# A nanobody against toluene monooxygenase

A leucine in a loop, flanked by a proline and an aspartate, marked this site on toluene monooxygenase from Pseudonocardiaceae. The sequence used may represent only one domain of the protein.

Target: MTDVTHEPQLVPLNGIFADDYSQLLIPVMSDDTLAVVAEKIAHHSEGKRVRKRDKAKVVYHEGRKVPMHLTVAEAGIGPLDHVRVDYED

Starting nanobody: QVQLQESGGGLVQAGGSLRLSCVASGRTSRFLMTVWFRQAPGKERKFVAAIDESDVIYAESVKGRFTISRDNAKNTVHLQMNSLKPEDTAVYYCHSKLKDDGPRYWGKGTQVTVSS

A model of the two together, with the target as the first chain:
Amino acid sequence: MTDVTHEPQLVPLNGIFADDYSQLLIPVMSDDTLAVVAEKIAHHSEGKRVRKRDKAKVVYHEGRKVPMHLTVAEAGIGPLDHVRVDYED
Amino acid sequence: QVQLQESGGGLVQAGGSLRLSCVASGRTSRFLMTVWFRQAPGKERKFVAAIDESDVIYAESVKGRFTISRDNAKNTVHLQMNSLKPEDTAVYYCHSKLKDDGPRYWGKGTQVTVSS
């Protein structure tokens, strides 16, 4: 099969990590998994403003935990959506 | 109550330049995050550029040709478009968030047409 693949799109998110008080403009790609998104958001404050913990990360969108294997597009996450990343309990 | 208004679109020859503006109406408005999108007829809306207080992001297709900037004194976000190409032809929309937990607003769009 030789179908032309849809080109991934840059999706600017309004991201926040854990208890960090600043929401940031985070560039992700529409085909990034939420596991990748979580690390992109955490990168700006983990081990700095937010203490690093040896636990897996989770992603919340619209107040709900989102499966980490989904892509940004599959999760229905769009530009400037608020995406919160935290450590799991 | 808050509305975004784009301006600065028009017809321009390839290689030319246009400067788009996005202005928020309302006395309490201040741009926190702004994204420019574009949509050609029959195509999906595509990301162009974004800006917040400290960072800018560009789509690869416009990097080096377009510049997004913010004028806080005039409560305006600009998109300077240089070296325009026919494939830049689209309606350009601004989409803005004016406070951390507030709603997001869309402008009505401004047409940019680049002729060869």
């Amino acid at each position: 099969m030789t179908d032309v693949t849809h080109e991934p799109q840059l999706v600017p998110l309004n991201g926040i990590f854990a208890d960090d008080y600043s929401q940031l403009l985070i560039p992700v790609m529409s085909d990034d998994t939420l596991a990748v998104v979580a690390e992109k958001i955490a990168h700006h404050s983990e081990g700095k403003r937010v203490r690093k913990r040896d636990k897996a990360k989770v992603v919340y969108h619209e107040g709900r935990k989102v499966p980490m294997h989904l892509t940004v597009a599959e999760a229905g996450i769009g530009p400037l959506d608020h995406v919160r990343v935290d450590y799991e309990d | 109550q808050v509305q975004l208004q784009e301006s600065g679109g028009g017809l321009v020859q390839a290689g030319g330049s246009l400067r788009l503006s996005c202005v928020a109406s309302g006395r309490t408005s201040r741009f926190l995050m702004t994204v420019w999108f574009r949509q050609a007829p029959g195509k999906e809306r595509k990301f162009v550029a974004a800006i917040d207080e400290s960072d800018v992001i560009y789509a690869e297709s416009v990097k080096g040709r377009f510049t997004i900037s913010r004028d806080n004194a005039k409560n305006t976000v600009h998109l300077q478009m240089n070296s325009l190409k026919p494939e830049d032809t689209a309606v350009y929309y601004c989409h803005s968030k004016l406070k951390d937990d507030g709603p997001r607003y869309w402008g009505k769009g401004t047409q940019v047409t680049v002729s060869s």

Every structure and outcome here came from computer prediction, not from experiment. Residues were numbered sequentially along each chain, without an antibody numbering scheme.

The loop leucine was Leu80, and nearby target strands supplied Leu10, Pro12, Leu25 and Pro27. All changes were made in the binder, and each candidate was compared with the template, the best design up to that point.

## Valine 35 to isoleucine

Valine 35 to isoleucine gave a far worse predicted binder. In CDR1, Val35 had rested against the target's Pro12 and Leu80. With one more carbon, no reliable complex emerged, suggesting little spare room.

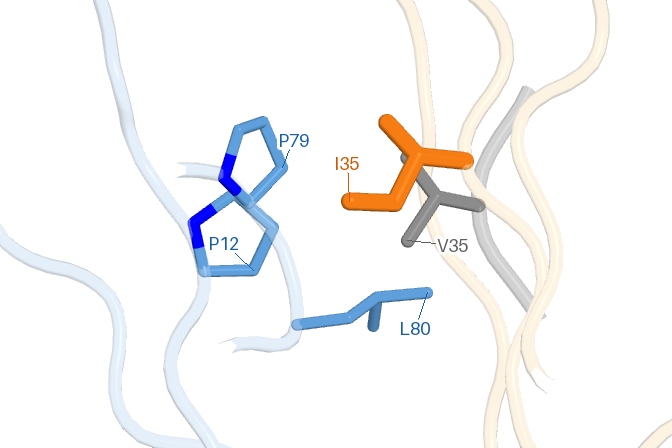
Valine 35 (gray) to isoleucine (orange), with target Pro12, Pro79 and Leu80 (blue). Dashes in these pictures mark polar contacts in a single prediction; the text counts only contacts that most of the models share.

## Lysine 97 to serine

With lysine 97 changed to serine, predicted affinity fell sharply. This CDR3 lysine had only grazed the target's Asn14, Gln23 and Leu80, so its contacts did not explain why the binding arrangement became uncertain.

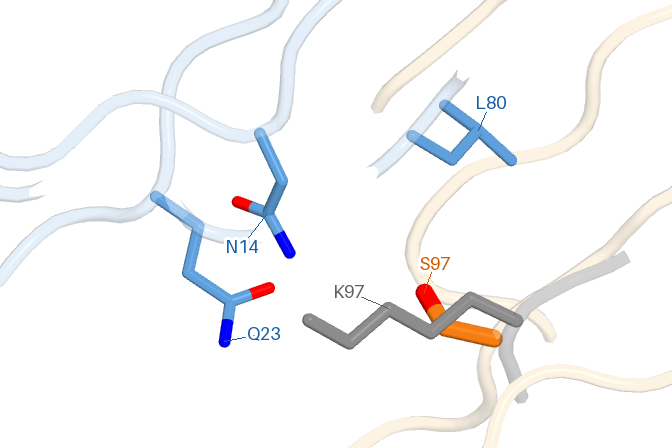
Lysine 97 to serine, with target Asn14, Gln23 and Leu80.

## Isoleucine 57 to threonine

Isoleucine 57 to threonine appeared strongly unfavorable to predicted binding. From CDR2, Ile57 had covered the target's Leu25 and Pro27. The variant found no dependable position, probably because a smaller, polar side chain suited that greasy surface poorly.

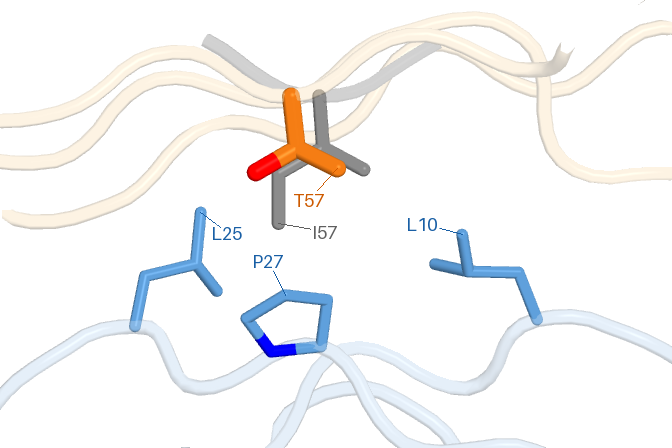
Isoleucine 57 to threonine, with target Leu10, Leu25 and Pro27.

## Aspartate 52 to glutamate, isoleucine 57 to phenylalanine, serine 96 to proline, aspartate 100 to lysine

With these changes, the candidate was expected to bind far less strongly. Asp52 in CDR2 had hydrogen-bonded to the backbone of target Leu25, beside Ile57, while Ser96 and Asp100 in CDR3 had been peripheral. No convincing complex formed, and no single change could be blamed.

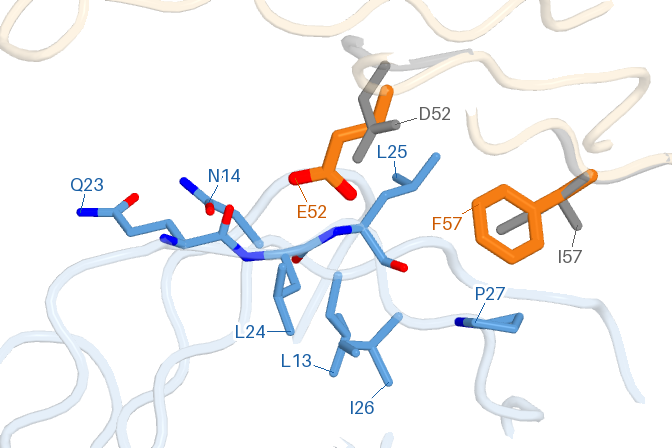
Isoleucine 57 to phenylalanine and aspartate 52 to glutamate, overlaid on the template's pose near target Leu24, Leu25 and Pro27.

## Alanine 50 to glycine, aspartate 52 to proline, aspartate 55 to leucine, aspartate 101 to serine

This combination made a much worse predicted binder. Ala50 and Asp52 had leaned on target Leu25, Asp55 had brushed it, and Asp101 had lacked a steady partner. Glycine and proline may have disturbed CDR2, although the uncertain model could not separate the changes.

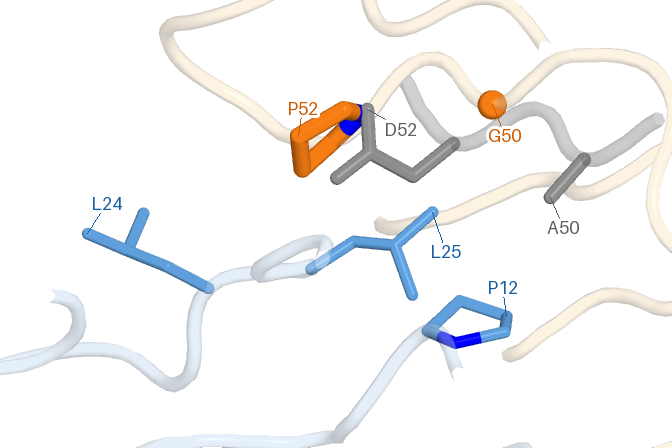
Aspartate 52 to proline and alanine 50 to glycine, with target Pro12, Leu24 and Leu25.

## Valine 35 to leucine

Relative to the template, valine 35 to leucine greatly lowered computed affinity. Valine's fit against target Pro12 and Leu80 gave way to an unsettled model. Leucine branches differently from isoleucine, so their shared extra bulk was the likelier problem.

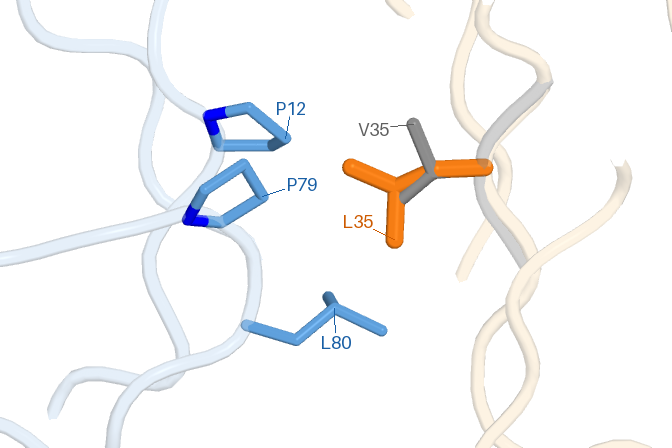
Valine 35 to leucine, overlaid on the template's pose near target Pro12, Pro79 and Leu80.

## Valine 35 to tyrosine, lysine 97 to serine, aspartate 100 to serine, aspartate 101 to histidine

This set seemed very unfavorable to modelled binding. It put a ring where valine had met target Pro12 and Leu80, and left no trustworthy complex. Ser97 had already been costly alone, so tyrosine's share was unknown.

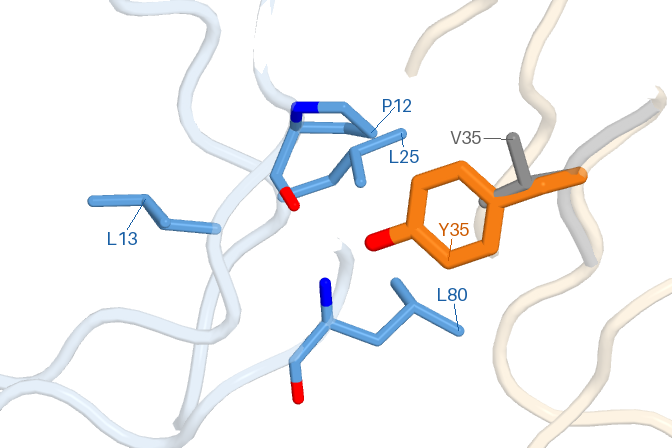
Valine 35 to tyrosine, overlaid on the template's pose near target Pro12, Leu25 and Leu80.

## Aspartate 52 to valine

With aspartate 52 changed to valine, the binder was predicted to bind about as strongly. Valine touched target Leu25 but could not hydrogen-bond to its backbone. Binder Lys46 gained a salt bridge to target Glu7 and Asp55 settled against Leu25, while Met33, Val35 and Ala50 lost some packing. These shifts may have cancelled, and the template stayed.

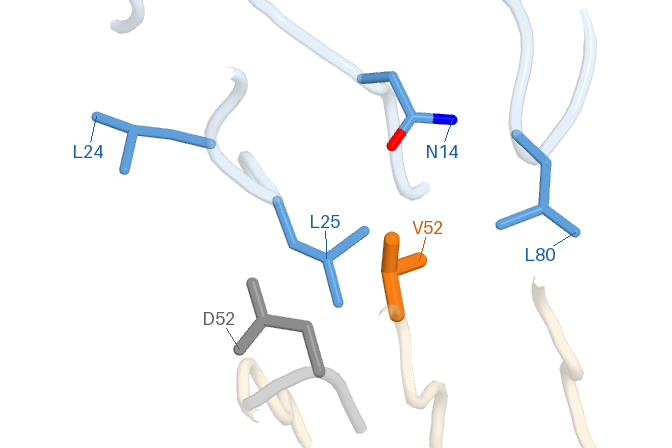
Aspartate 52 to valine, with target Asn14, Leu24 and Leu25.

## Arginine 104 to phenylalanine

Arginine 104 to phenylalanine yielded a far worse predicted binder. This CDR3 arginine had hydrogen-bonded to the backbone of target Pro79, lain against Leu80 and formed a salt bridge with Asp81. Phenylalanine could supply neither polar interaction, plausibly explaining the unresolved complex.

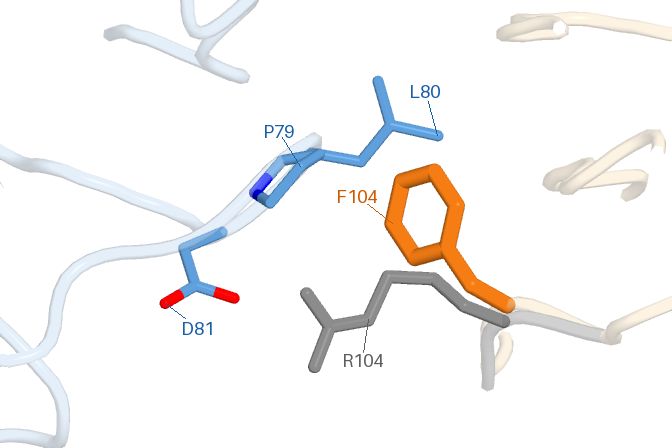
Arginine 104 to phenylalanine, overlaid on the template's pose near target Pro79, Leu80 and Asp81.

## Valine 35 to tryptophan

When valine 35 became tryptophan, predicted affinity dropped steeply. No credible arrangement placed the double ring against target Pro12 and Leu80, again suggesting a tight space.

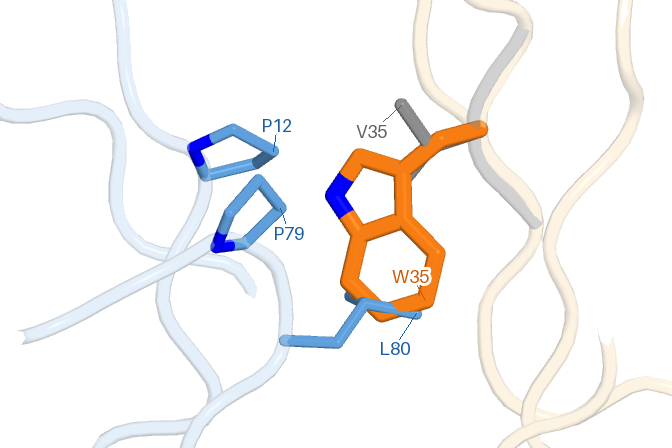
Valine 35 to tryptophan, overlaid on the template's pose near target Pro12, Pro79 and Leu80.

## Methionine 33 to phenylalanine

Methionine 33 to phenylalanine appeared highly unfavorable to computed binding. The flexible CDR1 methionine had nestled among target Asn14, Leu24, Leu25 and Leu80. A rigid ring was perhaps too bulky there, and the binder's placement became unreliable.

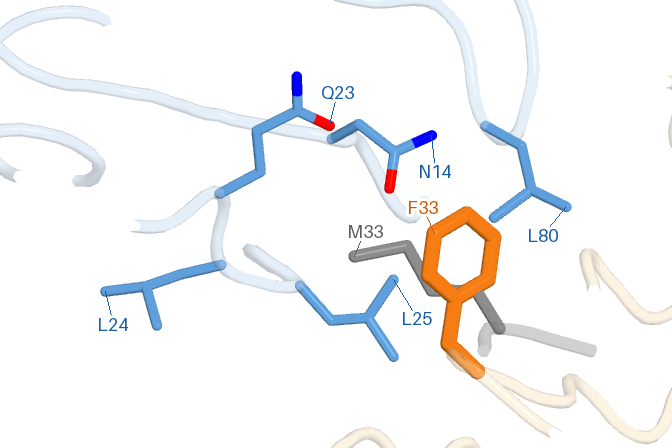
Methionine 33 to phenylalanine, with target Asn14, Leu24, Leu25 and Leu80.

## Alanine 50 to proline

With alanine 50 changed to proline, binding was expected to be much weaker. Alanine's methyl group had touched target Leu25, whereas the variant had no clear binding mode. Proline may have strained the binder's backbone.

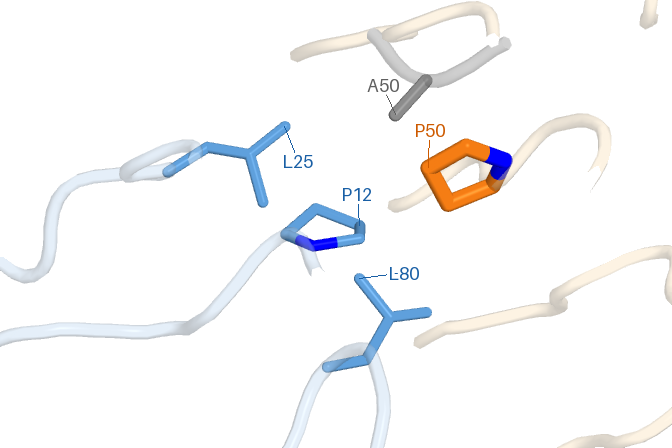
Alanine 50 to proline, with target Pro12, Leu25 and Leu80.

## Aspartate 52 to lysine

Aspartate 52 to lysine gave a better predicted binder and became the template. Lysine gave up the hydrogen bond to target Leu25 but stretched along Gln23, Leu24 and Leu25. Binder Met33 traded Asn14 for Pro12, and Asp55 closed on Leu25. Since valine had merely matched aspartate, lysine's reach or positive charge probably helped.

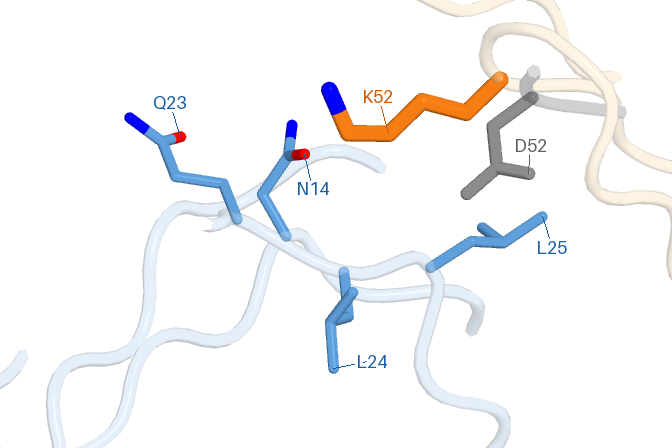
Aspartate 52 to lysine, with target Gln23, Leu24 and Leu25.

## Arginine 104 to lysine

Arginine 104 to lysine raised predicted affinity and was carried forward. Lysine preserved the hydrogen bond, packing and salt bridge with target Pro79, Leu80 and Asp81, while binder Met33 additionally reached Leu13. Positive charge seemed important here, though the contacts did not clearly explain lysine's advantage.

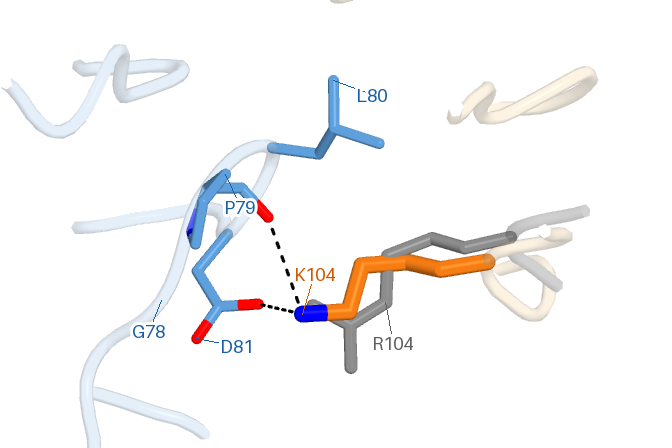
Arginine 104 to lysine, with target Pro79, Leu80 and Asp81.

## Alanine 50 to leucine, serine 96 to valine, lysine 97 to threonine, aspartate 100 to asparagine

Together these seemed strongly unfavorable to predicted binding. Ala50 had by now fitted against target Pro12 and Leu25, Asp100 had hydrogen-bonded to Gln23, and Ser96 and Lys97 had skimmed Leu80. Crowding by leucine was one possible, unisolated cause of the ill-defined complex.

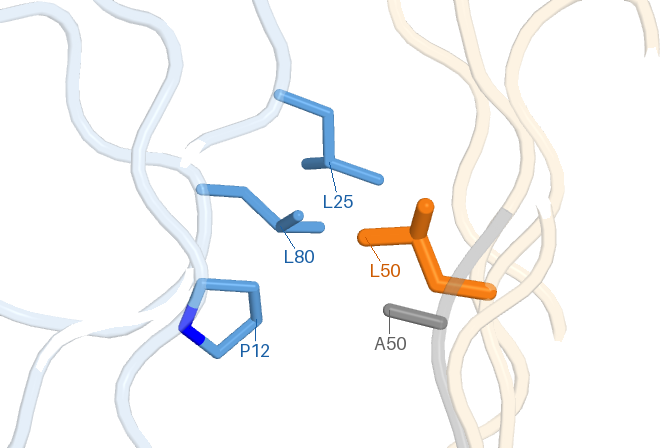
Alanine 50 to leucine, with target Pro12, Leu25 and Leu80.

## Glycine 102 to tyrosine

With glycine 102 changed to tyrosine, the candidate was modelled to bind about as strongly and was not kept. Neither residue steadily engaged the target from this CDR3 position. Binder Asp100 lost its hydrogen bond to target Gln23 at little apparent cost.

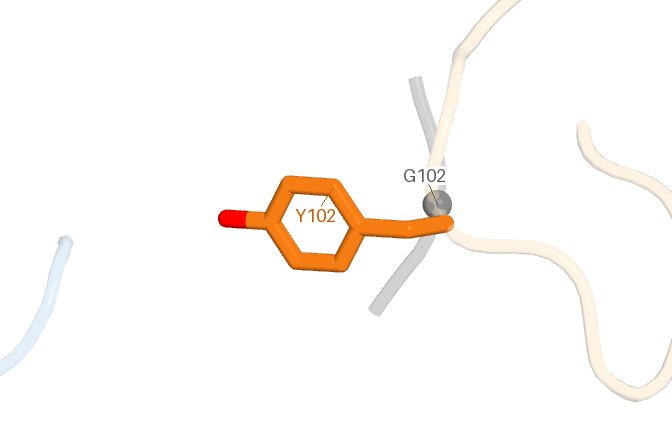
Glycine 102 to tyrosine, with no target residue close enough to draw.

## Alanine 50 to proline, on the updated template

Alanine 50 to proline here gave a worse predicted binder. Proline kept alanine's contacts with target Pro12 and Leu25, but binder Phe47 and Ile57 both lost Pro12. The ring apparently disturbed its neighbors.

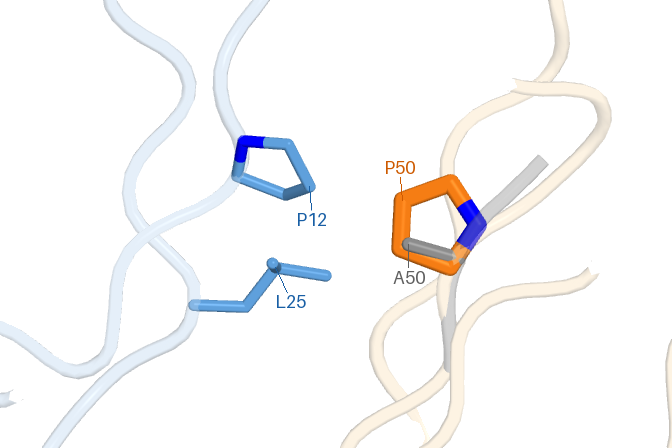
Alanine 50 to proline, with target Pro12 and Leu25.

## Methionine 33 to alanine, aspartate 55 to glutamine, lysine 97 to methionine, proline 103 to alanine

These changes raised predicted affinity, and all were kept. Ala33 retained only target Leu80, relinquishing Pro12, Leu13 and Leu25. Gln55 extended aspartate's Leu25 contact to Leu24 and hydrogen-bonded to the Leu25 backbone. Met97 lay against Leu80 and His82, which lysine had only brushed, while position 103 remained without a steady partner.

Elsewhere, binder Ile57 exchanged Pro12 for Leu10, Lys52 left Gln23, and His95 left Leu80. The new packing and hydrogen bond may have outweighed the losses, but no change could be credited alone.

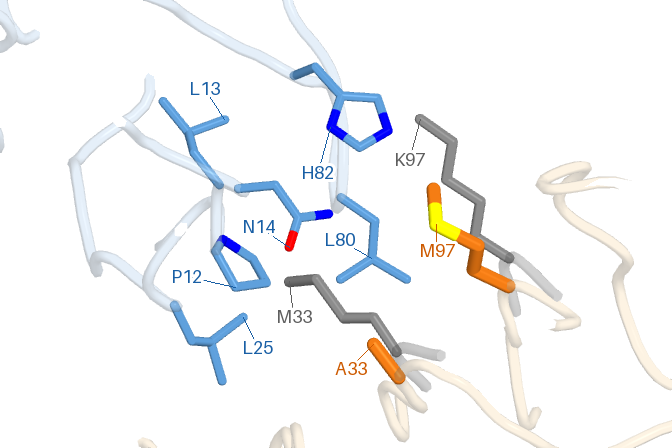
Methionine 33 to alanine and lysine 97 to methionine, with target Pro12, Leu25, Leu80 and His82.

## The resulting design

That candidate was the overall best, with a confidently modelled interface and far better predicted binding than the start. It carried Ala33, Lys52, Gln55, Met97, Ala103 and Lys104.

Final nanobody: QVQLQESGGGLVQAGGSLRLSCVASGRTSRFLATVWFRQAPGKERKFVAAIKESQVIYAESVKGRFTISRDNAKNTVHLQMNSLKPEDTAVYYCHSMLKDDGAKYWGKGTQVTVSS

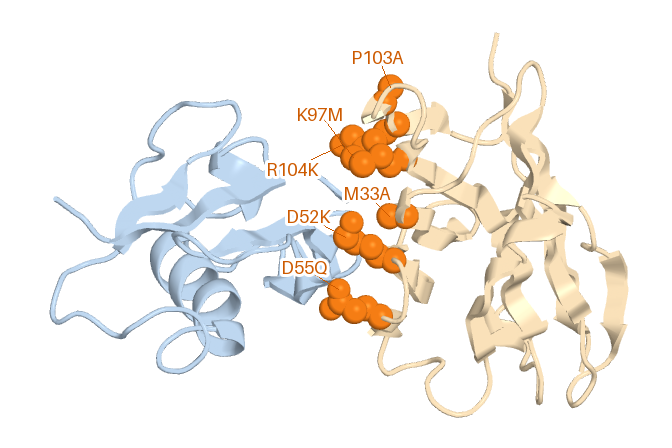
The final complex, with the target pale blue, the binder pale orange and changed side chains as orange spheres.

## What the target wanted

The predictions favored nonpolar cover for target Leu80, from binder Ala33, Val35 and Met97, and for the neighboring strands, from Phe47, Ala50 and Ile57. Framework Phe37 covered target Pro79.

Around this patch they favored long polar side chains. Binder Lys104 held the Pro79 backbone and Asp81, Lys52 lay on Leu25 and hydrogen-bonded to Asn14, and Gln55 bonded to the Leu25 backbone. Framework Lys46 paired with target Glu7. The choices at 33, 55 and 97 were supported only as part of a group.

The predictions argued against enlarging binder Val35, and against phenylalanine at 33 or 104, proline at 50, threonine at 57 and serine at 97. Overall, they favored a snug nonpolar center with flexible polar partners at its rim.